Client: How does an antibody grip a patch where greasy loop side chains sit among exposed backbone groups and charges?

Consultant: It has to cover the nonpolar surface without stranding the polar groups. That is the problem on our target, the U-box domain of Arabidopsis thaliana U-box domain-containing protein 7.

Client: The target sequence is: VPPEELRCPISLQLMCDPVIIASGQTYERVCIEKWFSDGHNTCPKTQQQLPHISLTPNNCVKGLIASWCEQNGTQ

The starting antibody Fv is: VH: QVQLVQSGAEVKKPGASVKVSCKASGYDFDFYLINWMRQAPGQGLEWMGWINPFSGLTTYADKFQGRVTFTLDTSISTAYMELSRLRSDDTAVYYCARALVLGGKGGFDYWGQGTLVTVSS VL: DVVMTQSPLSLPVTLGQPASISCRSSQSLLSSSGNTSLHWYLQKPGQSPQLLIYLVSNRASGVPDRFSGSGSGTDFTLKISRVEAEDVGVYYCMQNLQLPPTFGQGTKLEIK

Predicted structure:
Amino acid sequence: VPPEELRCPISLQLMCDPVIIASGQTYERVCIEKWFSDGHNTCPKTQQQLPHISLTPNNCVKGLIASWCEQNGTQ
Amino acid sequence: QVQLVQSGAEVKKPGASVKVSCKASGYDFDFYLINWMRQAPGQGLEWMGWINPFSGLTTYADKFQGRVTFTLDTSISTAYMELSRLRSDDTAVYYCARALVLGGKGGFDYWGQGTLVTVSS
Amino acid sequence: DVVMTQSPLSLPVTLGQPASISCRSSQSLLSSSGNTSLHWYLQKPGQSPQLLIYLVSNRASGVPDRFSGSGSGTDFTLKISRVEAEDVGVYYCMQNLQLPPTFGQGTKLEIK
């Protein structure tokens, strides 16, 4: 079972393309894009009103996911 | 206005199956887990599992694994719980409840009205 | 499974007086993200449960401010500053940090 920090709060699945939003929370890109495209402008996890909806790749988490998958034989 | 409306009471014989529906309205259905609980008469609450409408993932409590199935019809914002091989001790009120998908650690903020399932020979 | 233990299980209270319900978990409910996944529900007679308090101390929408929650780690408390007739019912604590989510046994609050 992957650590919580490596799973998307929306899908609850291991992330492939982790991105960080203005609240500091990390999501699977396609999941958070759907949230915003449905007209929401809040952080889903914290309910925080966001100053913007820009996405930034979270390469740290992506690297951690790759390491976890290698150690546990998961892809 | 968030609302969860469940199907009506059912009376079943042992060995049968029951399927309870839970129709959601007033919110973005795909982004909120649907949890299922039951409460035997005079007893406390027991979690049966959840379904994630965004991904379709299900998690079943060990006690019900192999007997319960959760499904969705997202076109009508409806979740279903089917419990098979019913026994008299499955007599209970069954509830659906919404939880935030996001973080999964919040409470269950809206509950259906409950569906009484009576299993008697 | 995380065991949730409530006390008391039966709570007769005089109208207008305070009430306090304790909930203890068999494991810490503090997540790695810093949130504590402990919630309180009220089930009024003949009704479905309703969320009162989430994440230890946050009141759900529409819940009067006479209800408050506190605690940390494994020990949690729900307080009602002044009990009213509509507060009658069974109170449950619940954790959902660990699967499966688990409920306390319930505390039946009655007016004596």
């Amino acid at each position: 079972v992957p650590p919580e920090e490596l799973r998307c709060p929306i899908s609850l699945q291991l992330m492939c393309d982790p991105v960080i939003i203005a609240s500091g929370q990390t999501y699977e890109r396609v999941c958070i894009e759907k949230w915003f495209s449905d007209g929401h402008n809040t952080c889903p996890k914290t309910q925080q009103q966001l100053p913007h909806i820009s996405l930034t790749p979270n390469n740290c988490v992506k690297g951690l996911i790759a390491s976890w998958c290698e150690q546990n034989g998961t892809q | 206005q968030v609302q969860l409306v469940q199907s009506g009471a059912e009376v079943k014989k042992p060995g049968a199956s029951v399927k309870v529906s839970c129709k959601a309205s007033g919110y973005d259905f795909d982004f909120y887990l649907i949890n299922w609980m039951r409460q035997a008469p005079g007893q406390g609450l027991e979690w049966m599992g959840w379904i994630n409408p965004f991904s379709g993932l299900t998690t079943y409590a060990d006690k019900f694994q192999g007997r319960v199935t959760f499904t969705l019809d997202t076109s009508i914002s409806t979740a279903y719980m089917e419990l098979s091989r019913l026994r008299s001790d499955d007599t209970a009120v069954y509830y659906c409840a919404r939880a935030l998908v996001l973080g999964g650690k919040g409470g269950f903020d809206y509950w259906g009205q409950g569906t009484l399932v009576t299993v008697s020979s | 499974d995380v065991v949730m233990t409530q006390s008391p299980l039966s709570l007769p209270v005089t109208l207008g007086q305070p009430a306090s319900i304790s909930c203890r978990s068999s494991q810490s409910l503090l997540s790695s993200s810093g949130n504590t996944s402990l919630h309180w529900y009220l089930q009024k007679p003949g009704q479905s449960p309703q969320l009162l308090i989430y994440l230890v101390s946050n009141r759900a929408s529409g819940v009067p401010d006479r209800f408050s929650g506190s605690g940390s780690g494994t020990d949690f408390t729900l307080k009602i500053s002044r009990v009213e007739a509509e507060d009658v019912g069974v109170y449950y604590c619940m954790q959902n940090l660990q699967l499966p989510p688990t409920f306390g046994q319930g505390t039946k609050l009655e007016i004596k």

Where do they meet?

Consultant: Every structure and binding outcome here is predicted, not measured. Numbering is sequential along each chain; binder residues carry HC or LC, for heavy or light chain, and unmarked residues are the target's.

HC Phe31 and HC Phe54 rest against Ile10 and Lys34, while HC Leu33 and HC Trp50 cover Leu12. HC Asn52 hydrogen-bonds to the backbone of Ile10 and Ser11. In CDR-H3, HC Leu102 meets Pro9 and Pro44, and HC Gly103 makes a backbone hydrogen bond with Pro9. LC Ser32 hydrogen-bonds to Glu5.

Client: Is HC p.Asn52Trp + p.Leu102Ala + p.Gly103Gln an upgrade or a downgrade?

Consultant: A large predicted downgrade from the start. No reliable bound arrangement emerges. Altering two backbone-bonding positions together may unsettle the fit, but no single substitution can be blamed.

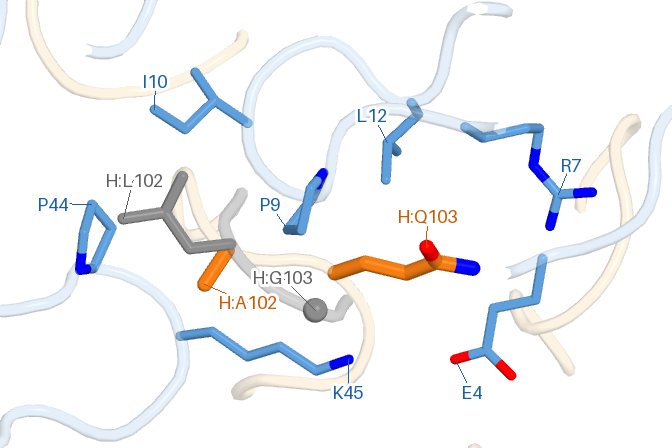
HC p.Leu102Ala + p.Gly103Gln near Pro9 and Pro44, with old side chains gray, new ones orange and target residues blue. Only one of the repeated predictions is pictured each time, with dashes for its possible hydrogen bonds; only those that persist from model to model count as bonds in the text.

Client: Is binding gained or reduced with HC p.Asn52Phe + p.Phe54Leu + p.Gly103Gln?

Consultant: Sharply reduced, the prediction says. The same backbone-bonding positions change, and the ring against Ile10, Cys31 and Lys34 goes. The antibody's placement is too uncertain to describe new contacts, and the start remains the current lead.

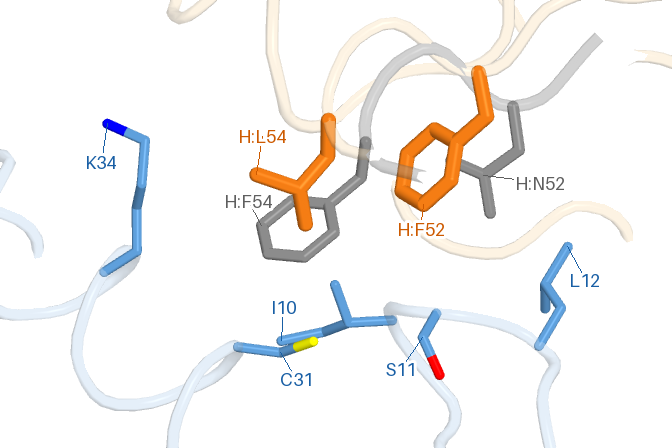
HC p.Asn52Phe + p.Phe54Leu beside Ile10, Ser11, Cys31 and Lys34.

Client: Does HC p.Ser55Asn reduce affinity?

Consultant: No, predicted affinity increases. Serine at this CDR-H2 position only grazes Ser11 and Gln13, whereas asparagine hydrogen-bonds to the Ser11 backbone. Its longer amide probably supplies the missing reach. This becomes the current lead.

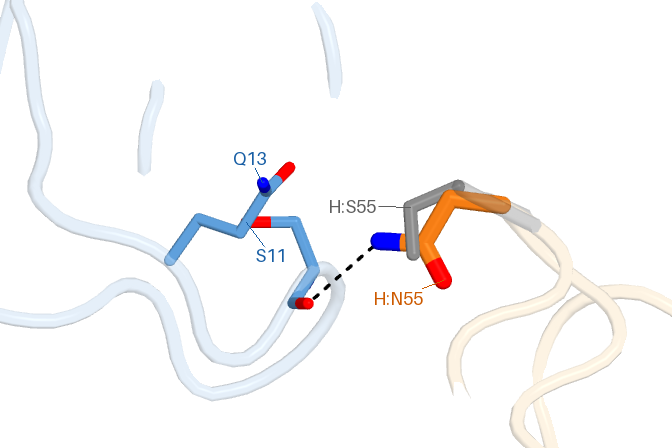
HC p.Ser55Asn beside Ser11 and Gln13.

Client: Could HC p.Asp28Ser weaken the interaction?

Consultant: Yes, it is expected to, so the aspartate stays. Serine in CDR-H1 keeps the hydrogen bond to His40 and removes a like charge near Asp38, while HC Asp30 gains a salt bridge with Lys34. That all sounds helpful. Lost packing against Asp38 may matter, but the contacts don't really explain the result.

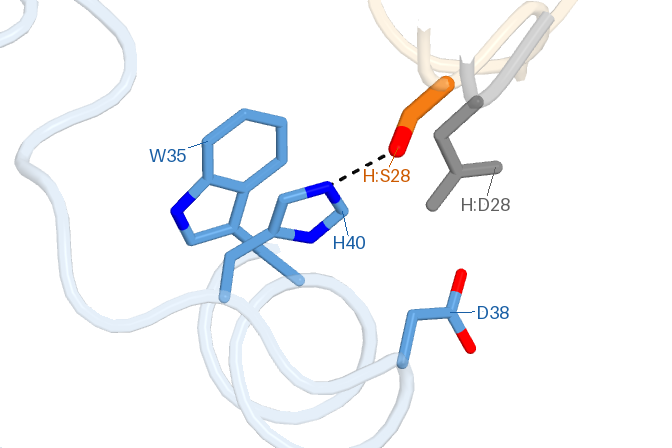
HC p.Asp28Ser near Trp35, Asp38 and His40.

Client: Is HC p.Asp28Ser + p.Leu102Thr + p.Gly103Gln a better binder than the current lead?

Consultant: No, it is modelled as far poorer. HC Ser28 behaves as before, HC Thr102 keeps Pro44 but trades Ile10 for Lys45, and HC Gln103 touches Glu4 in place of the backbone bond with Pro9. The serine is unfavorable alone; the CDR-H3 pair probably adds to the cost.

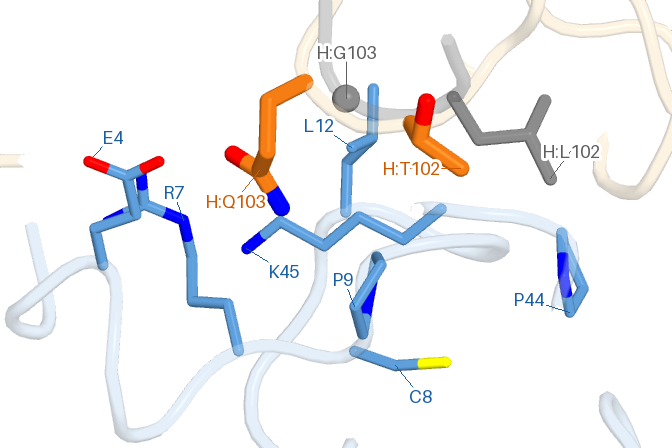
HC p.Leu102Thr + p.Gly103Gln near Glu4, Pro9, Pro44 and Lys45.

Client: Upgrade or downgrade for HC p.Asn55Ser + p.Leu100Gln + p.Phe108Pro?

Consultant: A steep computed downgrade. HC Ser55 gives up the Ser11 bond, HC Gln100 loses leucine's contact with Gln47, and HC Leu102 leaves Ile10 and Pro44. HC position 108 has no steady target contact either way, though proline there might reshape the loop from its base.

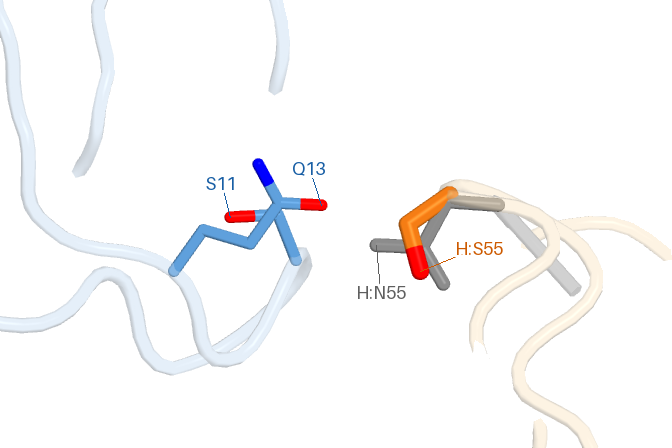
HC p.Asn55Ser beside Ser11 and Gln13.

Client: Is binding gained or reduced with HC p.Leu102Thr + p.Gly104Met?

Consultant: Neither; predicted binding is about unchanged, and the current lead stands. Threonine retains leucine's Ile10 and Pro44 contacts and adds hydrogen bonds to the backbone of Pro9, Pro44 and Lys45. Methionine, like glycine, finds no lasting partner. The new bonds may only repay the cost of shedding water.

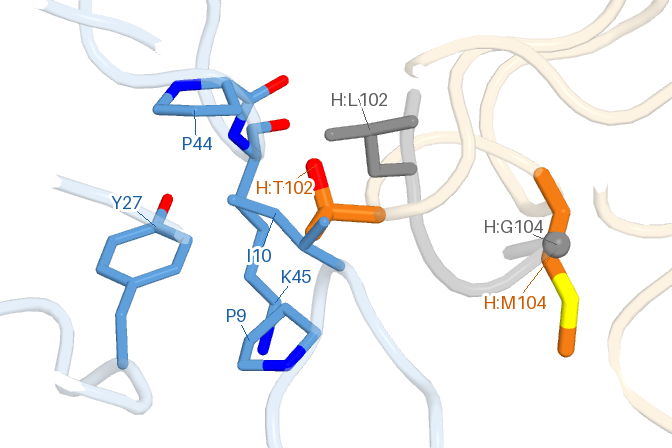
HC p.Leu102Thr + p.Gly104Met near Pro9, Ile10, Pro44 and Lys45.

Client: Does HC p.Asn52Leu reduce affinity?

Consultant: No, computed affinity seems steady. Hydrogen bonds to the Ile10 and Ser11 backbone give way to packing against Ser11 and Leu12, and HC Leu57 also reaches Leu12. Nonpolar contact apparently compensates. The substitution isn't carried into the next variant.

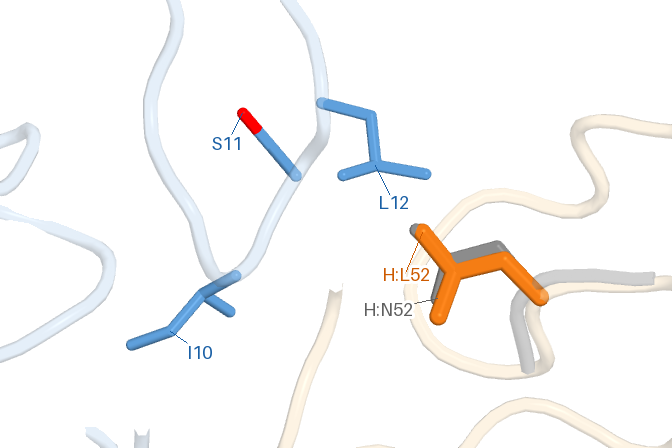
HC p.Asn52Leu beside Ile10, Ser11 and Leu12.

Client: Could HC p.Val101Pro + p.Leu102Ala weaken the interaction?

Consultant: Unlikely; it is predicted to strengthen it, and becomes the current lead. Proline settles against Pro44, which valine only brushes, and alanine touches Lys45 instead of leucine's Ile10 and Pro44. A stiffer, slimmer loop may fit more closely, though neither substitution can take sole credit.

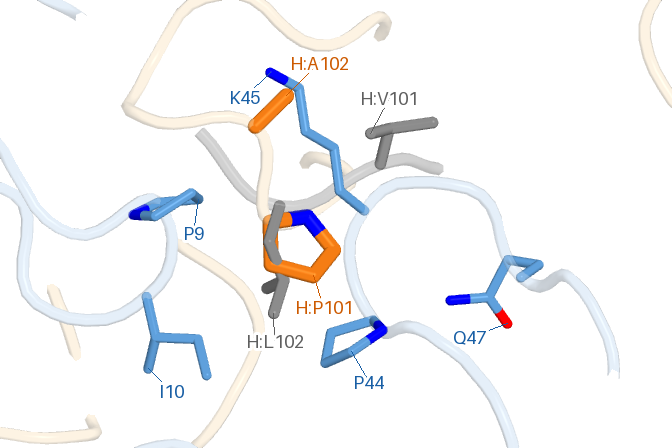
HC p.Val101Pro + p.Leu102Ala near Ile10, Pro44 and Lys45.

Client: Does HC p.Ala102Thr make a better binder than the current lead?

Consultant: No, they are modelled as on par, so alanine stays. Both side chains lie against Lys45. HC Asn52 loses its Ser11 bond and HC Leu57 its Gln13 contact, without evident net cost.

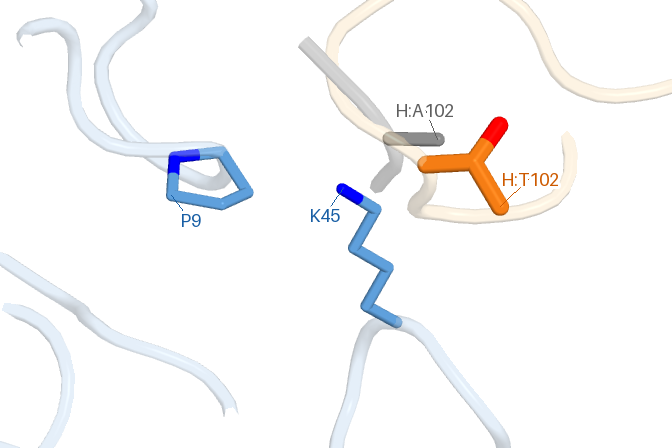
HC p.Ala102Thr beside Pro9 and Lys45.

Client: Is HC p.Asn52Leu + p.Pro101Val + p.Gly103Gln an upgrade or a downgrade?

Consultant: A predicted upgrade, and now the current lead. HC Leu52 again exchanges backbone bonds for packing against Ser11 and Leu12. HC Val101 meets Ile10 and Leu12 instead of proline's Pro44, and HC Gln103 drops the Pro9 bond, merely skimming Pro44, Lys45 and Gln47. HC Ala102 gains Pro9, and HC Asp30 pairs with Lys34. Although HC Leu33 leaves Leu12, two loops now converge on it, which may explain the combined gain.

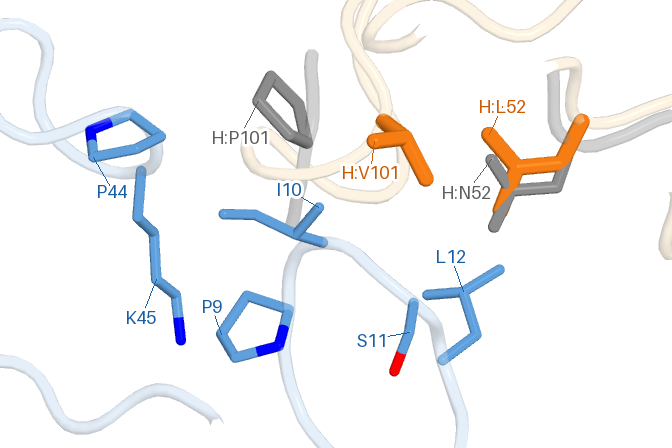
HC p.Asn52Leu + p.Pro101Val around Ile10, Ser11, Leu12 and Pro44.

Client: Is binding gained or reduced with HC p.Ala102Tyr?

Consultant: Greatly reduced, by prediction. Alanine nestles among Pro9, Pro44 and Lys45, whereas tyrosine lies on Leu12. HC Val101 shifts off Ile10 and Leu12, and the Lys34 salt bridge disappears. The ring is probably too bulky for alanine's niche.

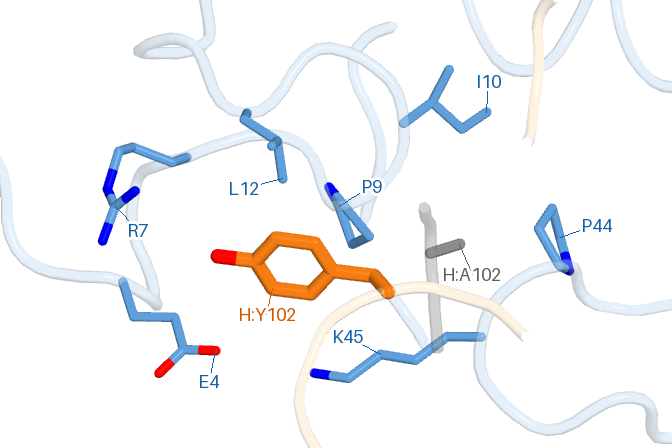
HC p.Ala102Tyr near Pro9, Leu12, Pro44 and Lys45.

Client: Does HC p.Ala102Thr reduce affinity in this current lead?

Consultant: No, modelled affinity holds about level, so alanine remains. Threonine keeps alanine's contacts, adding Ile10 and a hydrogen bond to the Pro44 backbone, while HC Gln103 bonds to the Lys45 backbone. Again, extra polar contacts here bring no clear benefit.

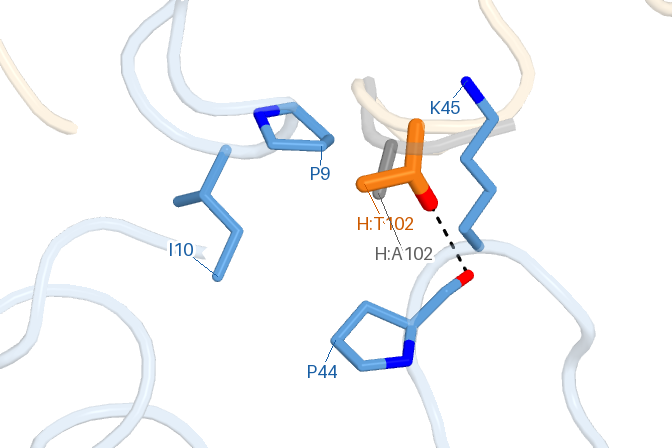
HC p.Ala102Thr among Pro9, Ile10, Pro44 and Lys45.

Client: Could HC p.Ala102Thr + p.Gln103Thr weaken the interaction?

Consultant: Yes, weaker binding is expected. HC Thr102 makes the contacts just described, and HC Thr103 presses against Lys45, which glutamine hardly reaches in the current lead. Since the first substitution is neutral alone, the second is the likely cause, perhaps because its branched side chain constrains the loop.

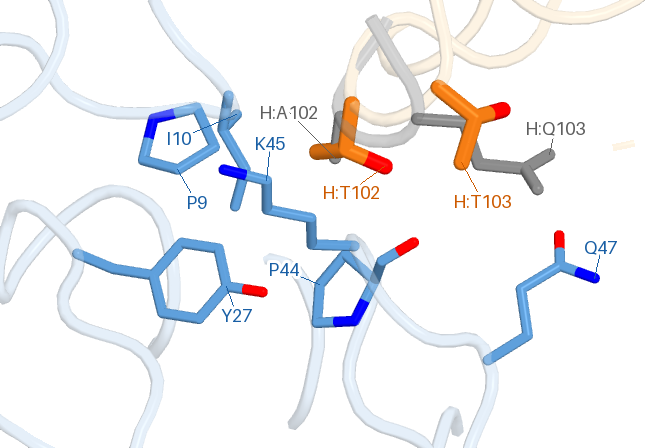
HC p.Ala102Thr + p.Gln103Thr near Pro9, Pro44, Lys45 and Gln47.

Client: Which variant ranks highest overall?

Consultant: The one carrying HC p.Asn52Leu + p.Ser55Asn + p.Leu102Ala + p.Gly103Gln relative to the start. It is predicted to bind far better than the start, with a confidently modelled interface.

Its sequence is: VH: QVQLVQSGAEVKKPGASVKVSCKASGYDFDFYLINWMRQAPGQGLEWMGWILPFNGLTTYADKFQGRVTFTLDTSISTAYMELSRLRSDDTAVYYCARALVAQGKGGFDYWGQGTLVTVSS VL: DVVMTQSPLSLPVTLGQPASISCRSSQSLLSSSGNTSLHWYLQKPGQSPQLLIYLVSNRASGVPDRFSGSGSGTDFTLKISRVEAEDVGVYYCMQNLQLPPTFGQGTKLEIK

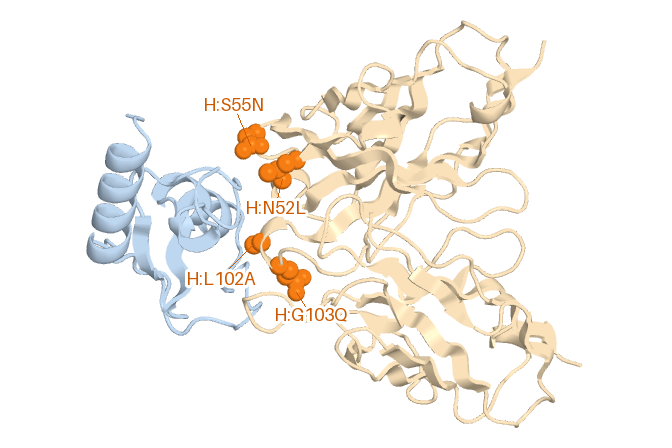
The whole final complex, with the target pale blue, the binder pale orange and side chains that differ from the start as orange spheres.

Client: What does this target want from a binder?

Consultant: The predictions favor nonpolar cover over Ile10 and Leu12: aromatics at HC positions 31, 50 and 54, and aliphatic side chains at HC 52, 57 and 101. Around that, they favor HC Asn55 bonding to the Ser11 backbone, HC Asp28 beside His40 and HC Asp30 opposite Lys34. Alanine or threonine suits HC 102, among Pro9, Pro44 and Lys45.

They argue against tyrosine at HC 102, serine at HC 28 or 55, and probably threonine at HC 103. Aromatics at HC 52 and HC p.Leu100Gln + p.Phe108Pro are suspect, though seen only alongside other substitutions. HC Gln103 appears in both very poor variants and the best one, so judge it together with its neighbors.